Substitutions in a nanobody against endoribonuclease YoeB

Target, endoribonuclease YoeB from Actinomycetes: MARGNHGVGSRSHPLPTARSRPTPGPWDENAWDDYLWWQAQDRKVLRRINTLLTDIQRNGNDGIGKPEALKHDFAGYWSRRITDEHRLVYKIHANEIRVAACRYHYG

Starting nanobody, numbered sequentially along the chain: QVQLQESGGGLVQAGGSLRLSCAASGRTSSIYIMGWFRQAPGTEREFVAAISWSSGNTYYADSVKGRFTISIDKAKNTVYLQMNSLKPEDTAVYYCAAIALDGGFTPTEYWGQGTQVTVSS

Folding the sequences together gives this model.
């Protein structure tokens, strides 16, 4: 028995693998590149990302931005809506938020 | 905490060059992004250039592309801004910025005190 989860407007951008070795910080490297891109392109979107992160800290997977559990290769990850085209992809583990992406549509 | 110290500002004639430096100290292992912003009187602080500490990927404001180059020296925890073909419109206080994840869930911005760049015609 299979259930489909169809994201509208998905883009082909591989999700970076999480690293457990001496890579700085809990975010994936590509997530920091996404964040940097928004810093350069549109700081209003950057502020939206920060708002979502604060909401995740307070409310976990039950908050603003239409939280959605992801499936298959992204099992254990959730998404929040940044814009129609862009998602914050994250995982809560212990007392950390690991961000895998904050640009494009994954899923 | 992260502390940032800018240097290299000054007065230069239009068409000239200047190199800004920003040394980071303190909890530098928590830094993921460094960059430069600038602010002219009566304007909002604006993005100039930034670089990812891990990937080395860079981004530039359209107004400086092809003239400015950002780079890092990880051994010295230092970011540089090489400014070529300077124009009077580049006159501003230049601020070094760092984005760090030092124990919180949300990135924290740290700022230097600023260094004045004045481009005369």
């Amino acid at each position: 028995m299979a259930r489909g989860n169809h994201g509208v407007g998905s883009r082909s951008h591989p999700l970076p693998t999480a690293r457990s070795r001496p890579t700085p910080g809990p975010w994936d490297e590509n997530a920091w590149d996404d964040y940097l891109w928004w810093q350069a392109q549109d700081r209003k979107v950057l502020r939206r990302i920060n708002t979502l992160l604060t909401d995740i800290q307070r409310n976990g997977n039950d908050g603003i931005g239409k939280p959605e559990a992801l499936k298959h290769d992204f099992a254990g990850y959730w998404s929040r809506r940044i814009t129609d085209e862009h998602r914050l992809v994250y995982k809560i583990h212990a007392n950390e938020i690991r961000v895998a992406a904050c640009r494009y549509h994954y899923g | 905490q992260v502390q940032l110290q800018e240097s290299g500002g000054g007065l230069v004639q239009a068409g000239g060059s200047l190199r800004l430096s920003c040394a980071a100290s303190g909890r530098t292992s928590s830094i993921y992004i460094m960059g430069w912003f600038r602010q002219a009187p009566g304007t909002e602080r604006e993005f100039v250039a930034a670089i990812s500490w891990s990937s080395g990927n860079t981004y530039y404001a359209d107004s400086v592309k092809g003239r400015f180059t950002i780079s890092i020296d990880k051994a010295k925890n230092t970011v540089y801004l090489q400014m070529n073909s300077l124009k009077p419109e580049d006159t501003a206080v230049y601020y070094c910025a760092a984005i760090a994840l030092d124990g919180g869930f949300t990135p924290t911005e740290y700022w230097g005190q600023g260094t004045q760049v004045t481009v005369s015609s």

All structures here were computed, and every statement about binding came from a prediction of the interface, not a measurement.

Mutant 1. With the starting nanobody as the template, p.Leu101Phe + p.Thr106Asn changed CDR3, where Leu101 had rested on target Pro26, Trp27 and Trp32, and Thr106 on target Asn50. The pair was predicted to be severely damaging. No reliable pose emerged. A larger ring may have crowded the tryptophans, or asparagine may have suited its site poorly, but the effects could not be separated.

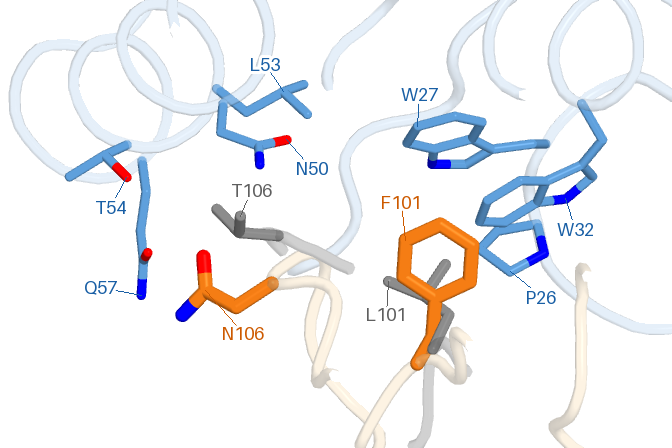
The p.Leu101Phe + p.Thr106Asn mutant laid onto the template's pose near target Pro26, Trp27, Trp32 and Asn50, with old side chains gray, new ones orange and target residues blue. Throughout, dashed lines are the polar contacts of just the one model drawn; the text follows the consensus of the predictions, so the two can differ.

Mutant 2. The substitution p.Ser55Tyr replaced a CDR2 serine that hydrogen-bonded to target Asp33 and, through its backbone, to target Glu29. Predicted affinity was lower. The tyrosine lay against target Pro24 and Glu29 but made neither bond, and binder Ser54 also lost its bond to Glu29. Ring packing apparently did not repay the loss of close polar contacts.

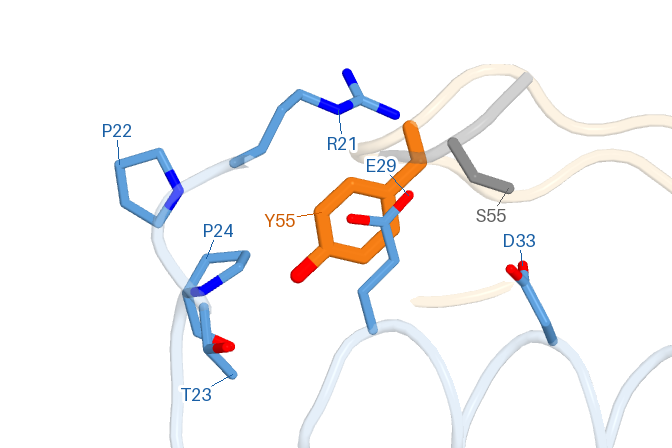
Substitution p.Ser55Tyr beside target Pro24, Glu29 and Asp33.

Mutant 3. In p.Ser52Val + p.Ile99Val, the CDR2 serine had only grazed target Asp33 and Leu36, while the CDR3 isoleucine had contacted target Tyr35. This mutant was predicted to bind far worse. It could not be placed with confidence, so contacts offered no explanation, and neither valine could be blamed individually.

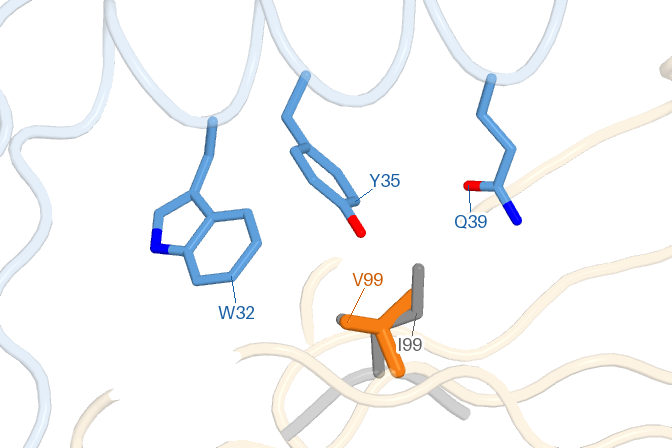
Substitution p.Ile99Val with target Trp32, Tyr35 and Gln39.

Mutant 4. Next, p.Ala50Phe enlarged a CDR2 residue that scarcely reached target Leu36 and Gln39. The predicted effect was negative. Phenylalanine did reach both, but binder Phe37 lost contact with Gln39 and binder Ser54 its bond to target Glu29, despite some gains elsewhere. The ring may have been too bulky for the space, and it offered no hydrogen bond to the glutamine amide.

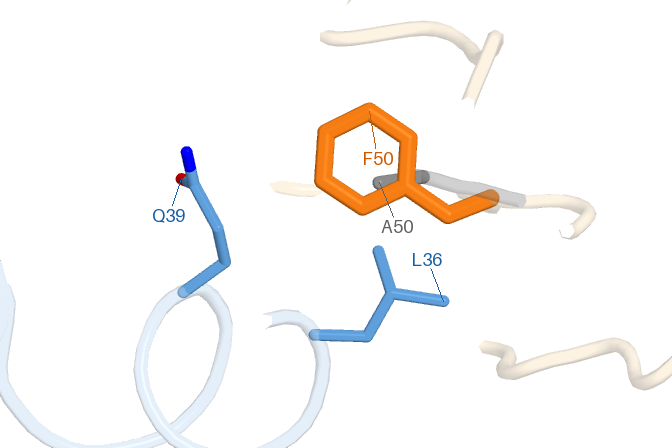
Substitution p.Ala50Phe facing target Leu36 and Gln39.

Mutant 5. Tyr59 of CDR2 lay across Leu36, Trp37 and Ala40 on a target helix. The substitution p.Tyr59His was predicted to be tolerated, with little change, and the template was kept. Histidine covered the same residues, suggesting that this patch needed neither the tyrosine's hydroxyl nor its full size.

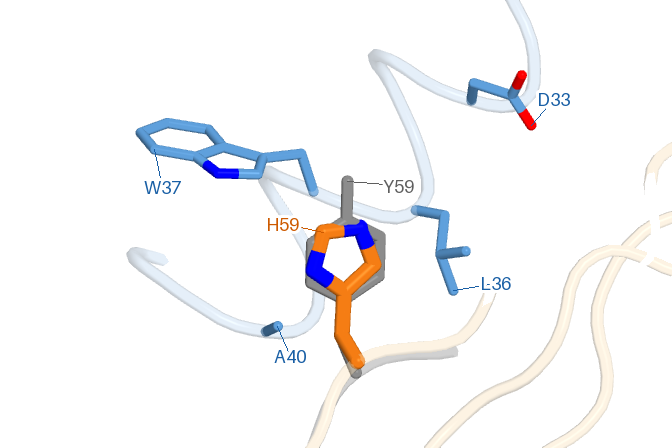
Substitution p.Tyr59His over target Leu36, Trp37 and Ala40.

Mutant 6. At the same position, p.Tyr59Ile exchanged the ring lying on target Leu36, Trp37 and Ala40 for a branched hydrocarbon. The mutant was predicted to bind better and became the template. Isoleucine kept those partners, and binder Asn57 now rested against target Asp33. A compact, wholly nonpolar side chain probably matched the hydrophobic patch more closely. Binder Ser54 lost its bond to target Glu29 here too, so that loss alone was unlikely to explain mutants 2 and 4.

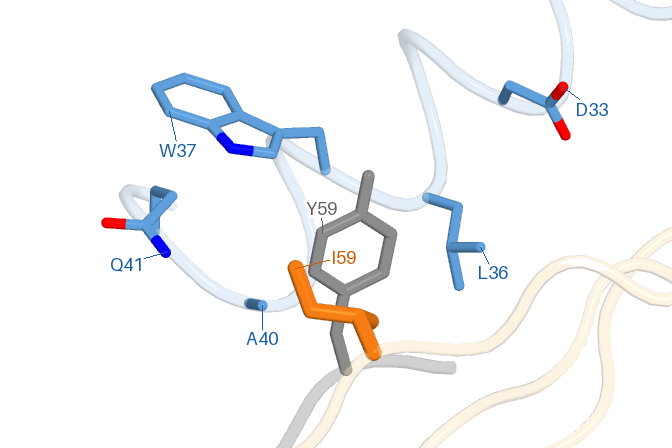
Substitution p.Tyr59Ile with target Asp33, Leu36, Trp37 and Ala40.

Mutant 7. The substitution p.Ile59Asp put a negative charge where the template's isoleucine met target Leu36, Trp37 and Ala40. Predicted affinity was much lower. The model gave no dependable arrangement of the complex. A likely cause was the cost of stripping water from a carboxylate to set it against nonpolar side chains.

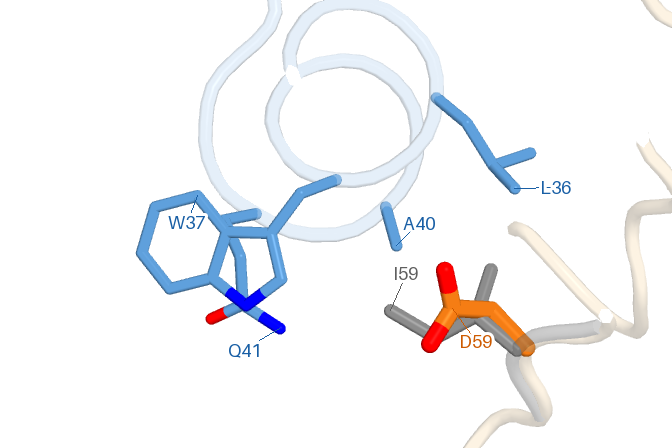
The p.Ile59Asp mutant laid onto the template's pose at target Leu36, Trp37 and Ala40.

Mutant 8. In CDR2, p.Ser55Thr added a methyl group to the serine that touched target Glu29 and hydrogen-bonded to target Asp33. The predicted effect was about neutral, and serine stayed in the template. Threonine preserved both interactions. Unlike tyrosine, it held its hydroxyl close to the backbone, which seemed to be what this acidic site required.

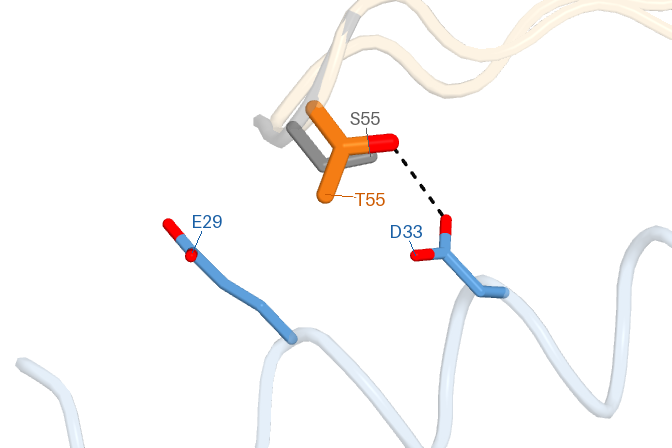
Substitution p.Ser55Thr next to target Glu29 and Asp33.

Mutant 9. Tyr32 in the binder's CDR1 leaned on target Trp32. With p.Tyr32Ile, the nanobody was predicted to bind worse. Isoleucine still touched the tryptophan, but binder Ile33 lost target Tyr35, and binder Ser55 lost its hydrogen bond to target Asp33. The aromatic ring may have helped position the neighboring residues as well as making its own contact.

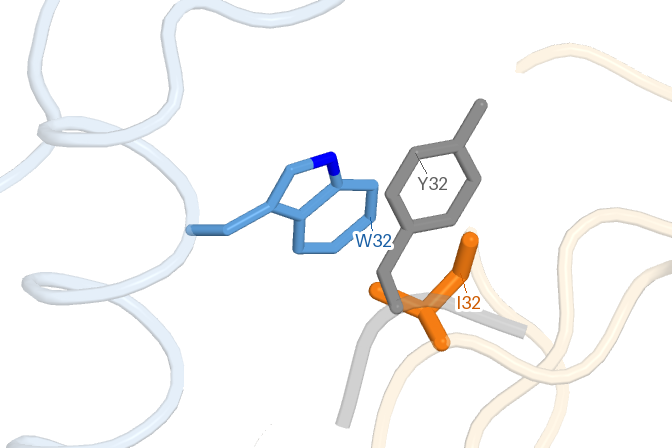
Substitution p.Tyr32Ile against target Trp32.

Mutant 10. The substitution p.Tyr32Leu placed a differently branched side chain at the tyrosine's contact with target Trp32. It was predicted to be strongly damaging. Leucine also reached the tryptophan, but the bond from binder Ser55 to target Asp33 disappeared again, and binder Phe37 traded target Gln39 for Arg43. Together these mutants suggested that hydrophobicity alone could not replace tyrosine, although the contacts did not explain leucine's larger penalty.

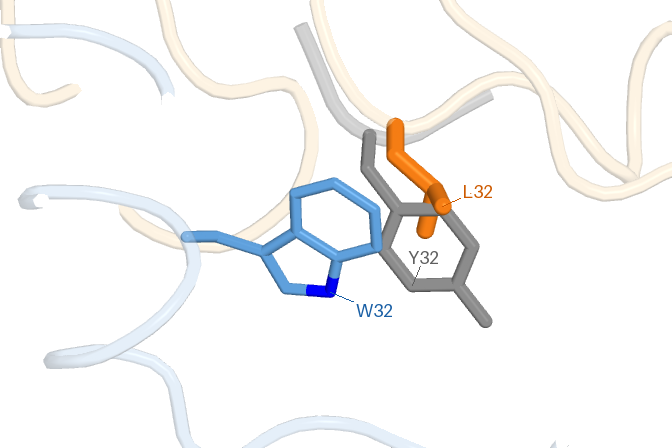
Substitution p.Tyr32Leu against target Trp32.

Mutant 11. Opposite charges entered CDR2 with p.Asn57Asp + p.Ile59Arg. Asn57 had hydrogen-bonded to target Asp33, and Ile59 had covered target Leu36, Trp37 and Ala40. The combination was predicted to bind much worse. Asp57 sat close to the like charge of Asp33, while Arg59 retained the isoleucine's partners but brought a charge to their nonpolar patch. Repulsion and poor solvation were both plausible, and neither substitution was tested alone.

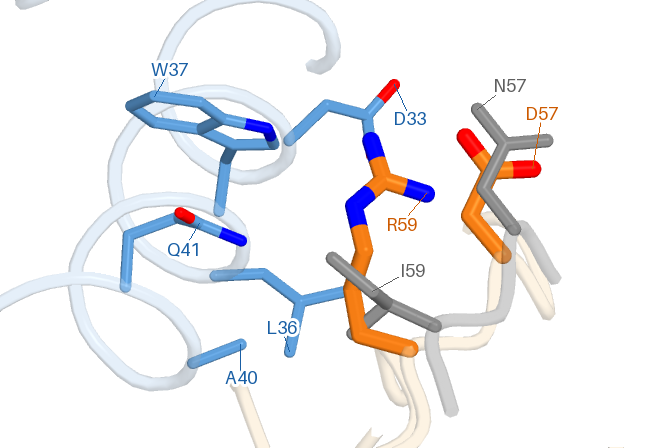
Substitutions p.Asn57Asp + p.Ile59Arg with target Asp33, Leu36, Trp37 and Ala40.

Mutant 12. In CDR3, p.Ile99Thr + p.Thr106Val made one position more polar and another less so. Ile99 had touched target Tyr35 and Gln39; Thr106 had touched target Asn50 and hydrogen-bonded to target Thr54. The pair was predicted to be advantageous, and both entered the template. Thr99 contacted target Trp32 and Tyr35 and hydrogen-bonded to Gln39. Val106 gave up the Thr54 bond but reached target Leu53 as well as Asn50. Binder Phe105 also gained contact with target Pro26 and a backbone bond to target Trp27. Each new side chain seemed suited to its neighbors, a hydroxyl by an amide and a methyl by a leucine, but their shares of the gain were unknown.

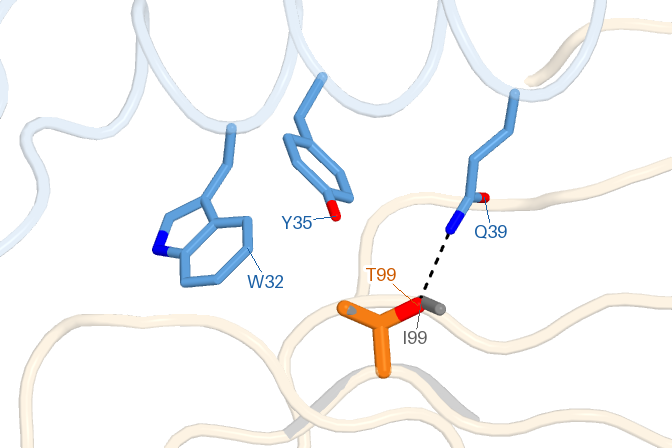
Substitution p.Ile99Thr among target Trp32, Tyr35 and Gln39.

Mutant 13. The substitution p.Ile33Gly removed a CDR1 side chain nestled among target Trp32, Tyr35, Leu36 and Gln39. Predicted affinity fell. Glycine made only a faint contact with Leu36, and binder Thr99 lost Trp32. Binder Ser52 gained a hydrogen bond to target Asp33, but this apparently could not offset a gap in the hydrophobic center of the interface.

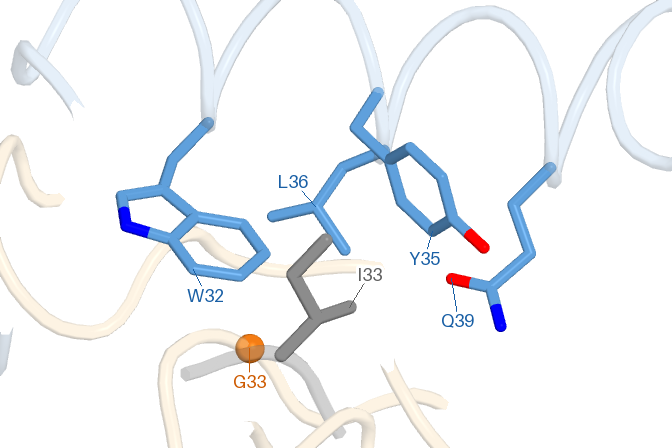
Substitution p.Ile33Gly facing target Trp32, Tyr35, Leu36 and Gln39.

Mutant 14. With p.Ala50Asn, an amide replaced the CDR2 methyl group that fell just short of target Leu36 and Gln39. The predicted effect was positive, and this mutant became the template. The binder's new asparagine rested on Leu36 and hydrogen-bonded both to that residue's backbone and to Gln39. Binder Ser52 also settled against Leu36, while contact with Gln39 shifted from binder Ile33 and Phe47 to Phe37. Asparagine probably filled the space while satisfying polar groups that the bulkier phenylalanine could not.

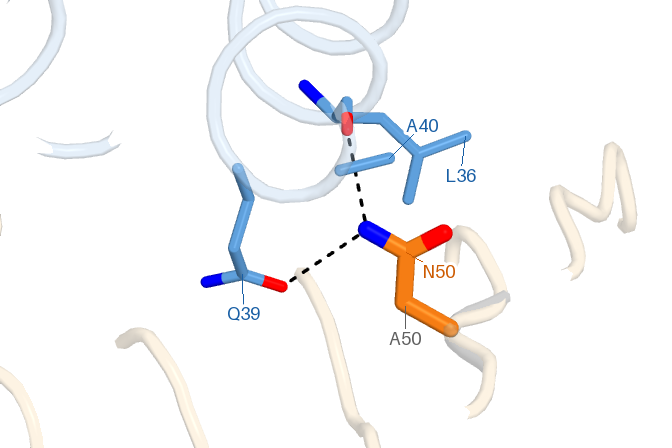
Substitution p.Ala50Asn with target Leu36, Gln39 and Ala40.

Mutant 15. Phe105 of CDR3 sat among target Pro26, Leu53, Ile56, Gln57 and Ile97, its backbone bonded to target Trp27. Adding a hydroxyl through p.Phe105Tyr was predicted to be damaging. Tyrosine kept the Trp27 bond, reached target Glu96 and bonded to the backbone of target Asn95, but lost Leu53 and Ile56. The hydroxyl may have drawn the ring away from the hydrophobic part of its pocket.

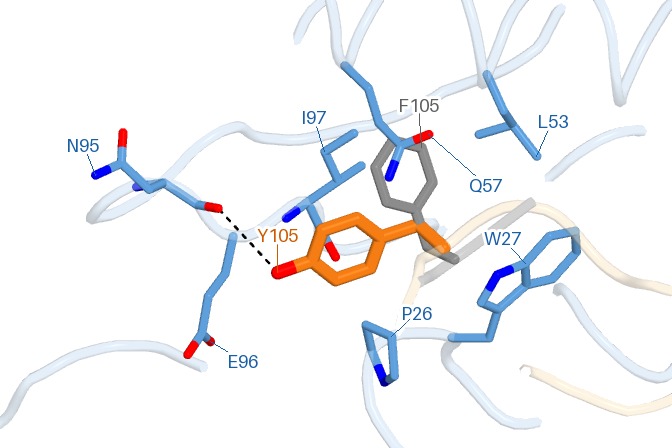
Substitution p.Phe105Tyr near target Pro26, Trp27, Leu53, Asn95 and Ile97.

Mutant 16. The substitution p.Ile33His put a polar ring where the CDR1 isoleucine met target Trp32, Tyr35 and Leu36. This nanobody was predicted to bind worse. Histidine kept the same partners, but binder Ser52 lost Leu36, and binder Ser55 lost its contact and backbone bond with target Glu29. Read alongside glycine, this suggested that the site favored isoleucine's shape and nonpolar surface, beyond simply being occupied.

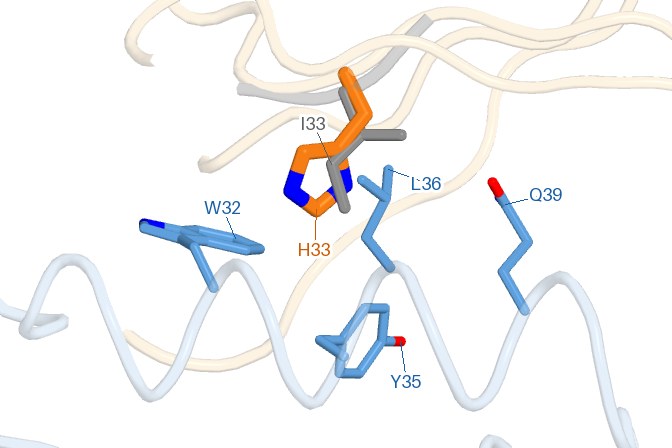
Substitution p.Ile33His among target Trp32, Tyr35, Leu36 and Gln39.

Mutant 17. In p.Ser55Asp, a carboxylate replaced the CDR2 serine bonded to target Glu29 and Asp33. Predicted affinity was lower than the template's. Aspartate lost both partners and merely brushed target Arg21. Binder Tyr32 and Ile33 lost target Trp32, and Ile33 also lost target Tyr35. Repulsion from the acidic residues probably shifted the binder, disturbing contacts beyond the substituted position.

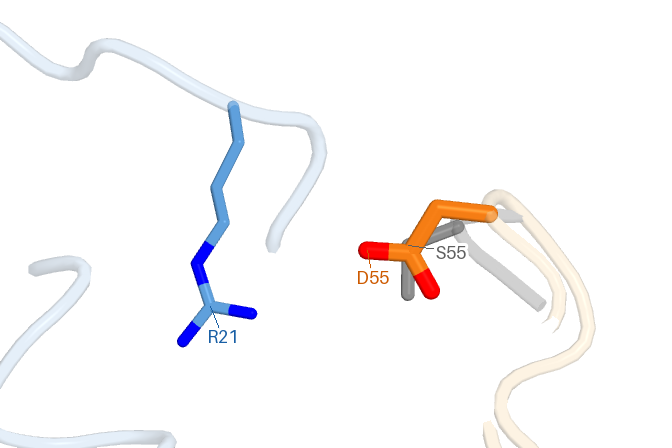
Substitution p.Ser55Asp near target Arg21, with the template laid onto the mutant's pose.

The best design overall was mutant 14, carrying p.Ala50Asn + p.Tyr59Ile + p.Ile99Thr + p.Thr106Val. It was predicted to bind far better than the starting nanobody, with a confidently modelled interface.

Final nanobody: QVQLQESGGGLVQAGGSLRLSCAASGRTSSIYIMGWFRQAPGTEREFVANISWSSGNTIYADSVKGRFTISIDKAKNTVYLQMNSLKPEDTAVYYCAATALDGGFVPTEYWGQGTQVTVSS

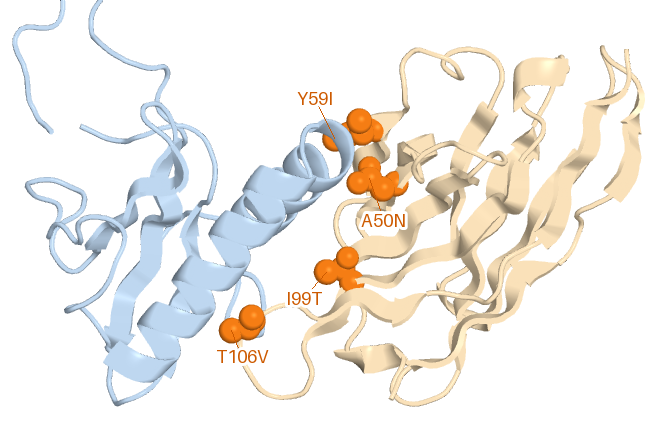
The whole final complex, with the target pale blue, the binder pale orange and side chains that differ from the start as orange spheres.

The predictions favored nonpolar cover for the target helix bearing Trp32, Tyr35, Leu36, Trp37 and Ala40. On the binder, that meant tyrosine at 32 and isoleucine at 33 and 59. In CDR3, they favored phenylalanine at 105, against target Leu53, Ile56 and Ile97. Binder Leu101 and Pro107 added cover around target Pro26, Trp27 and Trp32, though neither was tested alone.

Polar target groups were best met by small, uncharged hydrogen-bonding side chains: binder Asn50 for Gln39 and the Leu36 backbone, and serine or threonine at 55 for Glu29 and Asp33, with Asn57 alongside. Binder Thr99, at target Gln39, and Val106, at target Leu53, were supported only as a pair. Binder Glu109 kept an untested salt bridge to target Arg43.

The predictions disfavored negative charge near target Glu29 and Asp33 and charge on the patch beneath binder position 59. They also went against large rings at binder positions 50 and 55, isoleucine or leucine at 32, glycine or histidine at 33, and an added hydroxyl at 105. A new contact was not enough to raise predicted affinity; its chemistry also had to suit the site and leave the surrounding interface largely intact.